# Fitting a helical minibinder to a bacterial globin

How can a small helical protein cover exposed aromatic and aliphatic side chains while accommodating the charged and polar groups around them? That is the problem posed by this site on a hemoglobin-like oxygen-binding protein from Gammaproteobacteria. All structures and outcomes here come from a model that predicts and scores interfaces, and none is confirmed by experiment.

Target sequence: MGLFSLLNKSKKTSSDTTPSTPYEAIGGEETVKLIANRFYDIMEQDPMAEELLAIHPQPMDRIRHVFFLYLTMWLGGPNEFEKQFGHPRLRARHLGFAVTPVLKRQWMYCMRKAMLQSVHDITLAEKLLEALDQLAEHMINTEQ

Starting binder, 64 residues: MTEREELEKALEDALDEGDIDYVILVSSMLRATYEVSNDSKVKSKAWRLIKKASKVIDKYKIED

Modelled complex:
């Protein structure tokens, strides 16, 4: 039984509202890799992120990977970040940006572009960006 | 346990322990999970915890 249910459709449209994490909802590992790499490509290439780029030591190969792990954790994916780095510290310095309104705006600029280029569900992307904006704002207020 | 339920427990534990950095992180993760849920009862519990965390974060900044 179930032989051709695969092609008969629907039957596996798991419209199960996966209680899924945001990680699954935006497309999992592939999507998060795109976001993380595009975030840093934008920072390196777009003058609108000039001050943010200036505080990052080069080369940025390692921080691209660390950020991918952090985003994966934050989105509810596999928690390799905590496994490698222990209890995650939230402070902005762990993510490579100093906590000022200018740097937060540039960080969010890069993040918004990367997310909207990578996530198909624009409504979900905007909701996640709002959550990230609040996280970044808390980091400014805690560090100042 | 679902990921959201794990985050709720982690947030409760972080609040009880006074680990403010973890409260900030986990509450933001729970908020992100909140945005993908369509179950209003599930969202109600998550929302109460998120609001509690927000008050604790605000109090921490004022007193320190």
């Amino acid at each position: 039984m179930g032989l051709f249910s695969l092609l008969n459709k629907s039957k596996k449209t798991s419209s199960d509202t996966t209680p899924s994490t945001p990680y699954e909802a935006i497309g999992g590992e592939e999507t998060v890799k795109l976001i993380a790499n595009r975030f840093y490509d934008i920072m390196e290439q777009d003058p609108m992120a000039e001050e943010l780029l200036a505080i990052h030591p080069q080369p940025m190969d390692r921080i691209r990977h660390v950020f991918f792990l952090y985003l994966t954790m934050w989105l509810g994916g596999p928690n390799e970040f905590e496994k490698q780095f222990g209890h995650p510290r939230l402070r902005a310095r762990h993510l490579g940006f100093a906590v000022t309104p200018v740097l937060k705006r540039q960080w969010m600029y890069c993040m918004r572009k990367a997310m909207l280029q990578s996530v198909h569900d624009i409504t979900l992307a905007e909701k996640l960006l709002e959550a990230l904006d609040q996280l970044a704002e808390h980091m400014i207020n805690t560090e100042q | 346990m679902t990921e959201r339920e794990e985050l709720e427990k982690a947030l409760e534990d972080a609040l009880d322990e006074g680990d403010i950095d973890y409260v900030i992180l986990v509450s933001s993760m729970l908020r992100a999970t909140y945005e993908v849920s369509n179950d209003s009862k599930v969202k109600s519990k998550a929302w109460r915890l998120i609001k509690k965390a927000s008050k604790v974060i605000d109090k921490y900044k004022i007193e320190d």

The binder lays its second helix across the site, flanked by its first and third. Each trial mutates the incumbent, the best design so far, and is compared with it.

## 1. What does D21L do?

Binder D21, in helix 2, forms a salt bridge with target R91. Leucine brings a large predicted loss, and the starting design stays. The variant cannot be placed reliably on the target, so this particular design may be held too loosely to spare the ion pair.

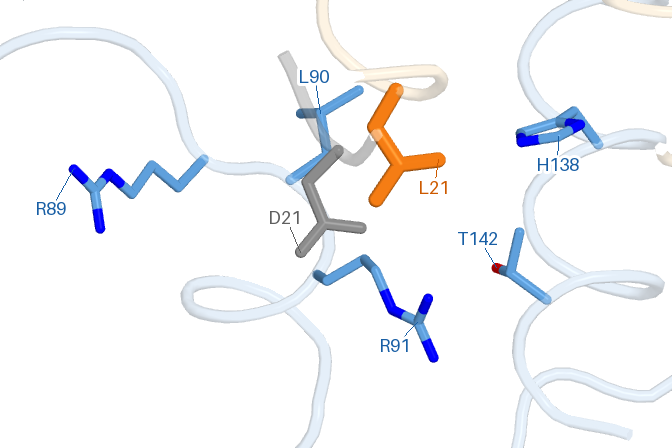
D21L, with the old side chain gray, the new one orange and target R89, L90, R91, H138 and T142 blue. Here and below, any dashes link polar atoms that lie close in one sampled model; the text goes by what most predictions agree on, which may be fewer bonds.

## 2. How does the charge reversal R31E fare?

In helix 2, binder R31 lies against target Q134 and hydrogen-bonds to it. The variant scores below the incumbent and is dropped. No dependable binding mode emerges; perhaps the shorter, acidic glutamate cannot reproduce the arginine's contact.

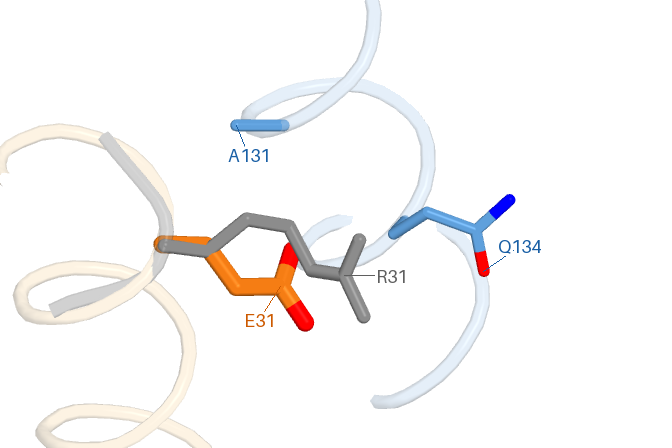
R31E beside target A131 and Q134.

## 3. What follows from E3Y?

Binder E3, near the start of helix 1, rests on target T21. Predicted affinity is much higher with tyrosine, and this variant becomes the incumbent. The ring reaches target F4 and G76 as well as T21, which suggests that its broad face covers surface that glutamate leaves open.

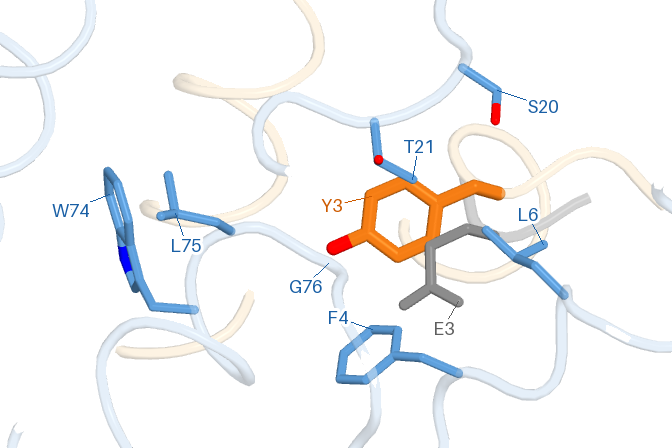
E3Y among target F4, T21, W74 and G76.

## 4. What is the effect of I57H?

Binder I57, in helix 3, leans on target H138. The predicted effect is negative, so isoleucine stays. Histidine hydrogen-bonds to H138, but among other shifts, binder L25 and S28 lose contact with target M73 and L135, respectively. The added polar contacts may not repay the lost packing.

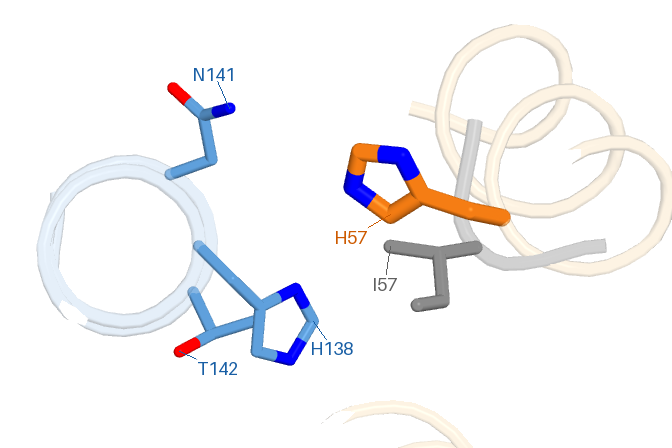
I57H near target H138, N141 and T142.

## 5. How does the design respond to S28Y?

Midway along helix 2, binder S28 hydrogen-bonds to target W74 and nestles against W74 and L135. Tyrosine scores far below the incumbent and is discarded. The model finds no convincing complex, probably because a space that fits serine cannot hold a ring.

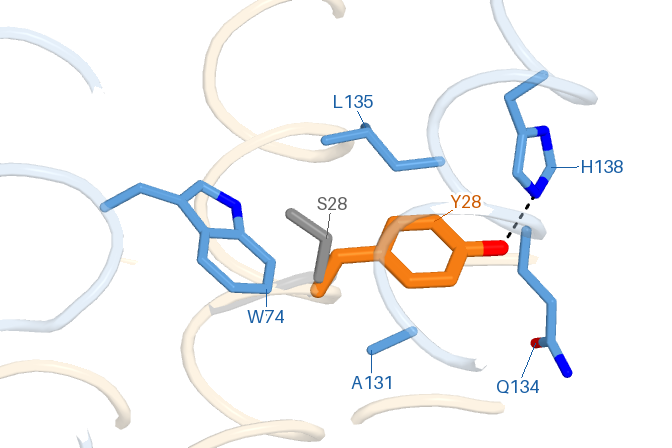
S28Y with target W74, Q134, L135 and H138.

## 6. What happens with Y3Q?

Binder Y3 contacts target F4, T21 and G76. Glutamine gives a predicted loss, and tyrosine is kept. The new side chain still meets T21 and G76 but misses F4, and a new salt bridge from binder E35 to target K127 does not make up the difference. A flexible amide likely covers this patch less well than a ring.

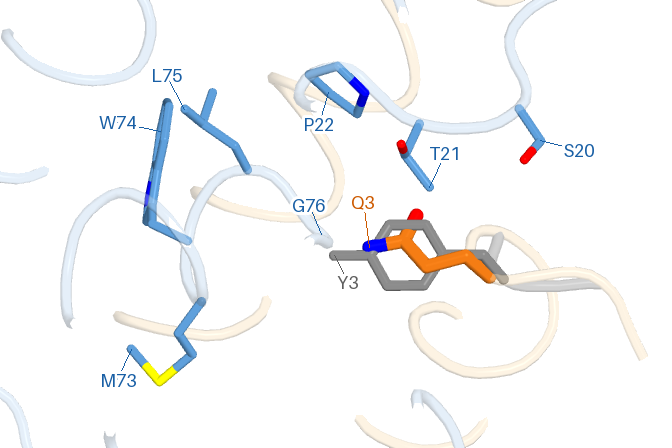
Y3Q beside target T21, P22 and G76.

## 7. Where does E35L rank?

Binder E35, late in helix 2, touches target K127 and sits close to the like charge of target E130. Leucine scores above the incumbent and is carried forward. It lies against both residues, and a backbone hydrogen bond links it to K127. The likely benefit is relief of charge repulsion, together with nonpolar contact along those side chains.

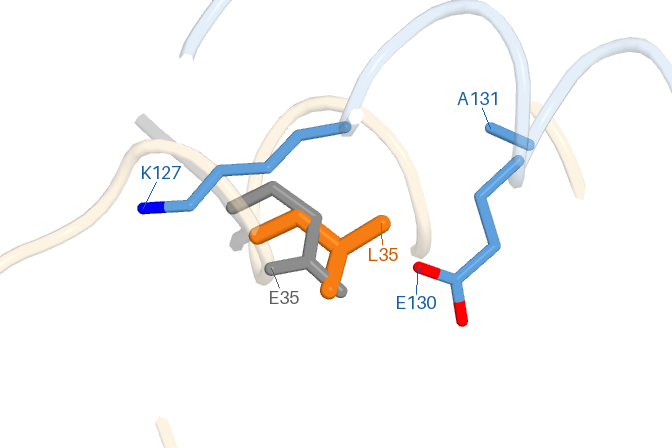
E35L next to target K127, E130 and A131.

## 8. What does R4V change?

Binder R4, in helix 1, has no lasting contact with the target. The mutation yields a predicted gain and joins the incumbent. Valine makes no stable contact either, though binder Y3 now meets target P22, binder R31 hydrogen-bonds to target Q134, and some packing elsewhere disappears. The effect may be indirect, as the contacts do not clearly explain it.

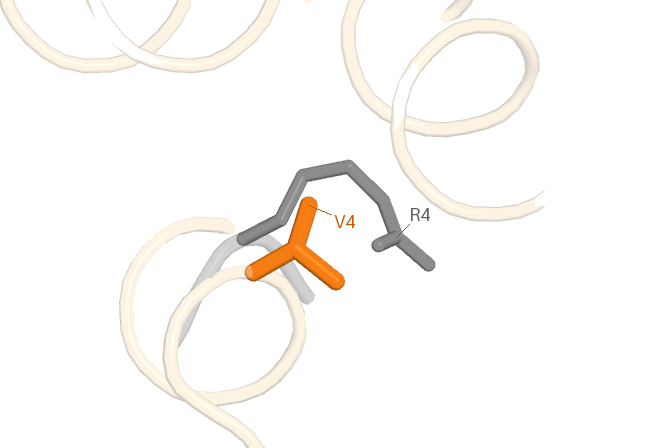
R4V, with no target residue close enough to draw.

## 9. How does K61N compare?

Binder K61, in helix 3, only grazes target H138 and N141. Predicted affinity is essentially unchanged, and the incumbent stands. Asparagine has no persistent partner, suggesting that the lysine's light touch contributes little.

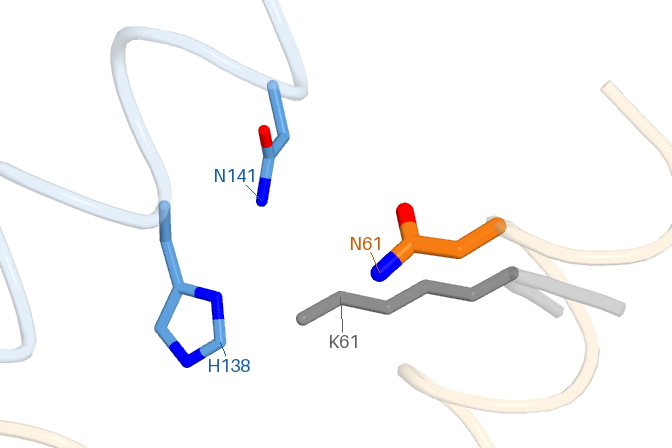
K61N near target H138 and N141.

## 10. What comes of D13E+I24M+T33V?

Binder D13, in helix 1, has no regular target partner; in helix 2, I24 rests on target H138 and T33 brushes target P22. The combination scores level with the incumbent and is not adopted. Binder E13 now skims target H87, M24 spans target H138 and T142, and V33 settles on target P22. These mutations may each be neutral or may offset one another.

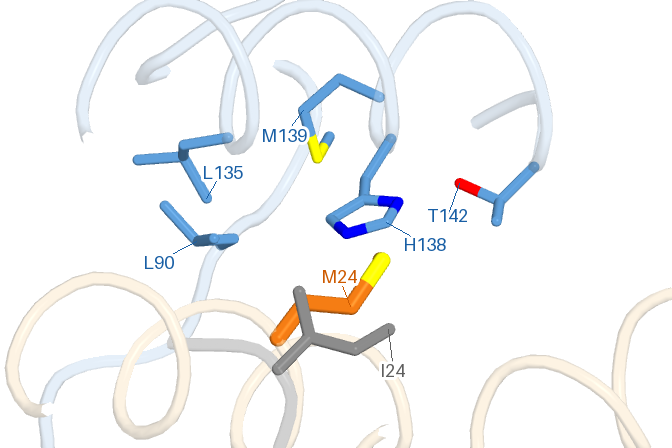
I24M with target L90, H138, M139 and T142.

## 11. What does Y22R do?

Binder Y22, in helix 2, lies along target H87, P88 and R89. The predicted effect is neutral, so tyrosine remains. Arginine gives up that packing for a salt bridge with target E82, plausibly an even trade.

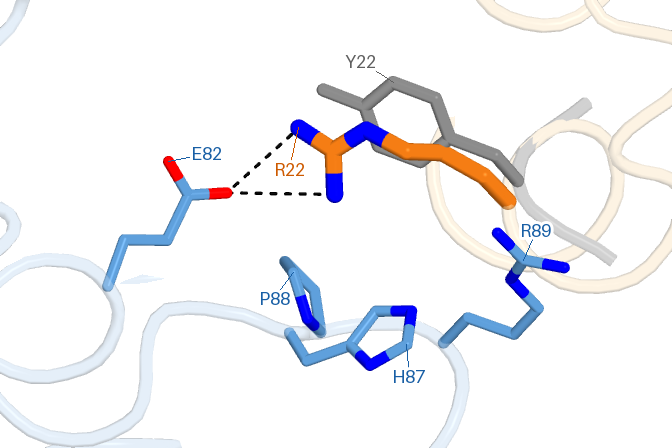
Y22R among target E82, H87, P88 and R89.

## 12. How does V36F fare?

Toward the end of helix 2, binder V36 contacts target P22, L124 and L128. Phenylalanine scores about the same and is not kept. It spreads over target P19, S20, T21, P22, A25 and L124 but leaves L128, while binder S28 loses its packing against target W74. Wider coverage here may cost some fit at the center.

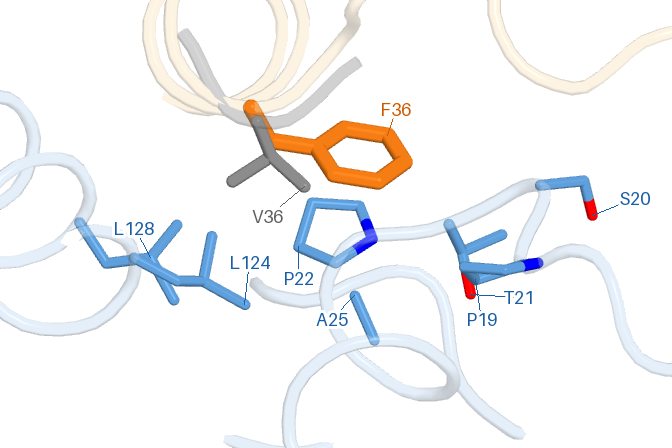
V36F with target P19, P22, A25, L124 and L128.

## 13. What is the effect of Y3S?

In the incumbent, binder Y3 covers target T21, P22 and G76. Predicted affinity is much lower with serine, and tyrosine stays. Serine has no sustained contact, although binder M1 now meets target Y23 and E24, and binder T2 forms a backbone hydrogen bond with target G76. These adjustments apparently cannot replace the ring's surface.

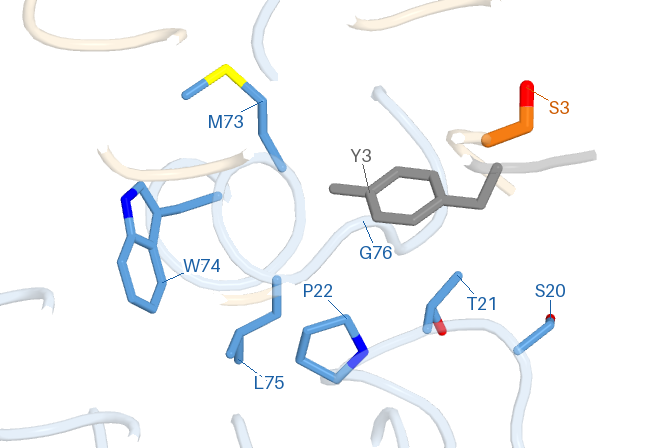
Y3S beside target T21, P22 and G76.

## 14. What follows from K61R?

Binder K61 is at the edge of contact with target H138 and N141. Arginine produces neither a predicted gain nor a loss, leaving the incumbent in place. It rests against N141, but this peripheral contact seems to be worth little.

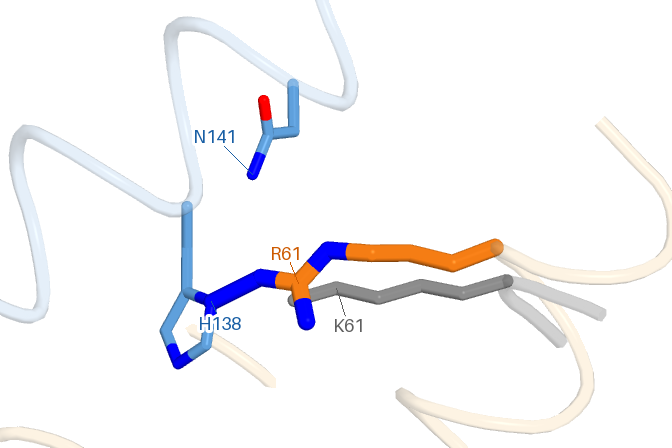
K61R near target H138 and N141.

## 15. Where does D21T rank?

Binder D21 now forms its salt bridge with target R93. The variant scores on a par with the incumbent and is set aside. Threonine contacts target M139, as does binder I24, while binder I57 and Y60 reach target H138 and T142, respectively. The ion pair appears dispensable in this background.

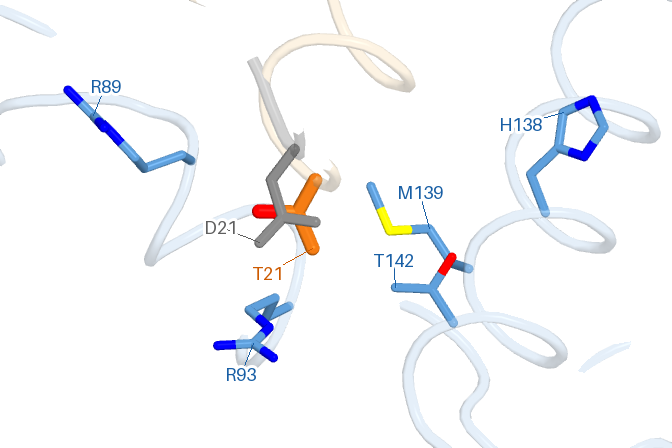
D21T among target R93, H138, M139 and T142.

## 16. What happens with D21G?

This mutation removes the binder side chain that pairs with target R93. Predicted affinity holds steady, and so does the incumbent. Glycine makes only glancing contact with target L90, and binder I24 picks up target T142. This supports the inference that the salt bridge now adds little.

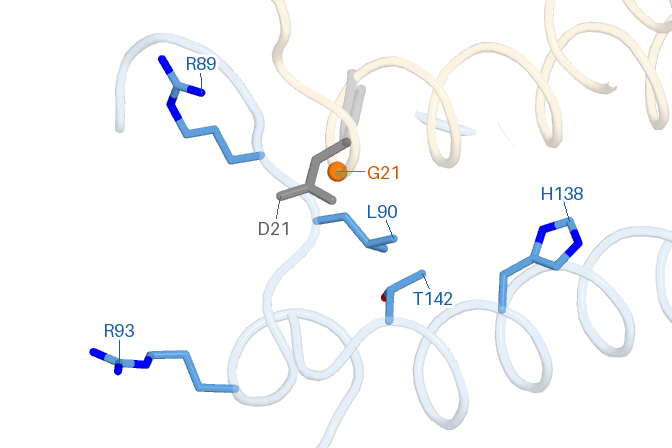
D21G near target L90, R93 and T142.

## 17. What comes of D21L+I62R+D64N?

Binder D21 pairs with target R93, whereas binder I62 in helix 3 and D64 in the tail have no settled target contacts. The predicted effect is positive, and all three mutations enter the incumbent. Leucine lies on target M139 and T142, binder I24 also reaches T142, and binder R62 and N64 remain unengaged.

D21L alone gives a large predicted loss in trial 1. The mutations adopted since may anchor the binder well enough for leucine to use this nonpolar surface. The combination also makes the binder less negative, however, and no single mutation can take the credit.

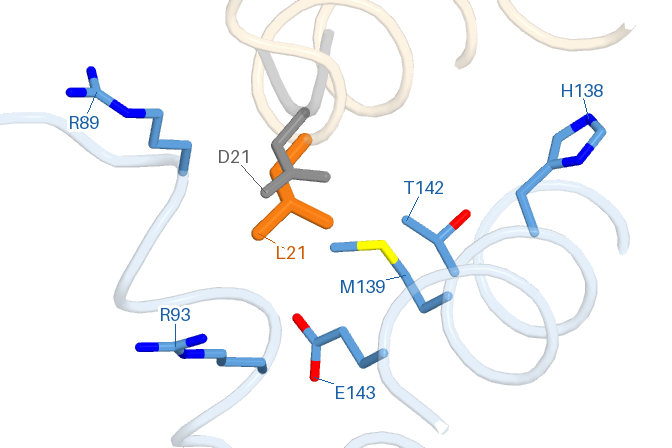
D21L with target R93, M139, T142 and E143.

## 18. How does K61I compare?

In this incumbent, binder K61 hydrogen-bonds to target H138. The two designs score alike, so lysine stays. Isoleucine touches target N141 and binder I57 regains target H138, while binder L21 loses target T142. Position 61 again seems tolerant of different chemistry.

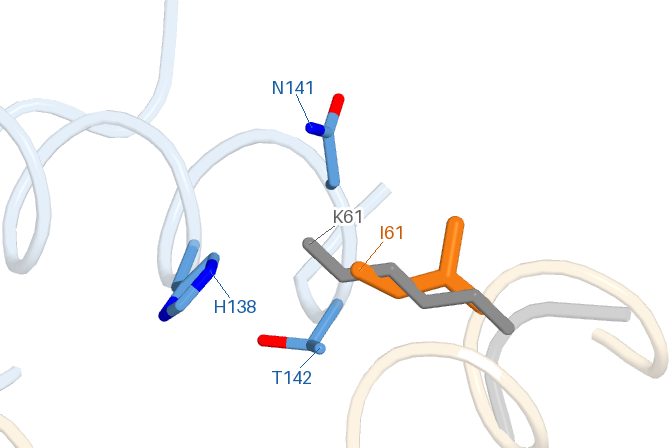
K61I beside target H138, N141 and T142.

## 19. What does Y3L+S28E+A32F do?

Binder Y3 covers target T21, P22 and G76 and hydrogen-bonds to the G76 backbone. Binder S28 and A32 both sit against target W74, the serine also hydrogen-bonding to it and touching target L135. The result is a large predicted loss, and the incumbent is retained. The variant has no trustworthy placement. Crowding at W74, a buried charge and removal of the tyrosine ring are all plausible causes that this trial cannot separate.

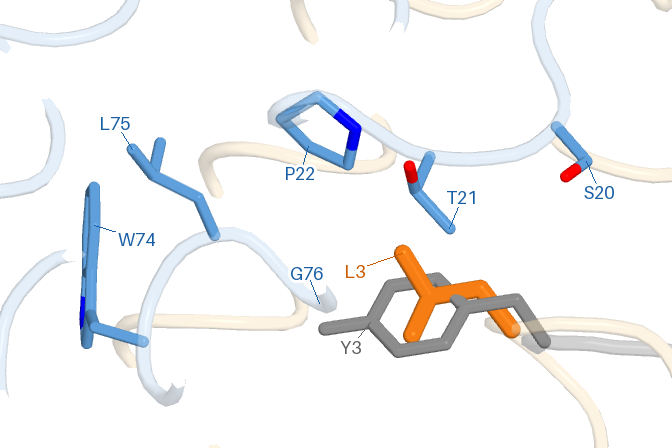
Y3L, laid onto the earlier design's pose, near target T21, P22, W74 and G76.

## Which design ranks highest, and what does this target want?

The best design comes from trial 17 and carries E3Y+R4V+D21L+E35L+I62R+D64N. It scores far above the start, and its interface is modelled with confidence.

Final binder: MTYVEELEKALEDALDEGDILYVILVSSMLRATYLVSNDSKVKSKAWRLIKKASKVIDKYKREN

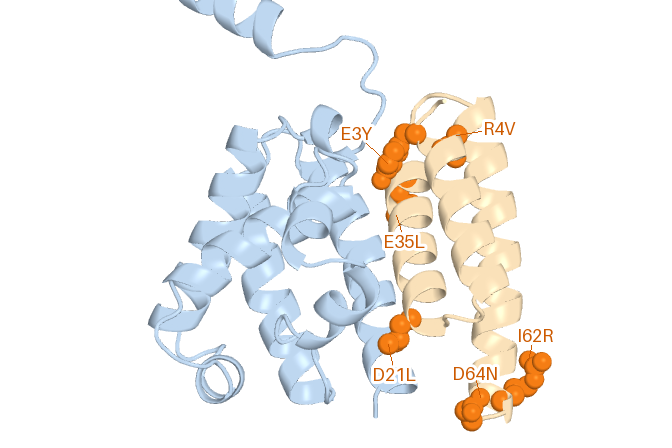
The final complex, with the target pale blue, the binder pale orange and side chains that differ from the start as orange spheres.

The predictions favor a helix fitted closely over target W74, with small residues at binder positions 28 and 32 and binder M29 alongside. The case for serine at 28 is firmer than that for alanine at 32, which is changed only in combination. They also favor tyrosine at binder position 3, against target T21, P22 and G76; arginine at 31, facing target Q134; and leucine at 35, between target K127 and E130. Valine at binder position 4 helps without steady contact of its own.

Binder position 21 depends on context: leucine meets target M139 and T142 in the final design but is strongly disfavored as a lone change to the start. Binder positions 22, 36 and 61 accept the alternatives tried without a predicted gain, so a new contact need not mean a better design.

The predictions argue against bulky side chains facing target W74, acidic residues at binder positions 31 and 35, and small or flexible polar residues in place of the ring at position 3.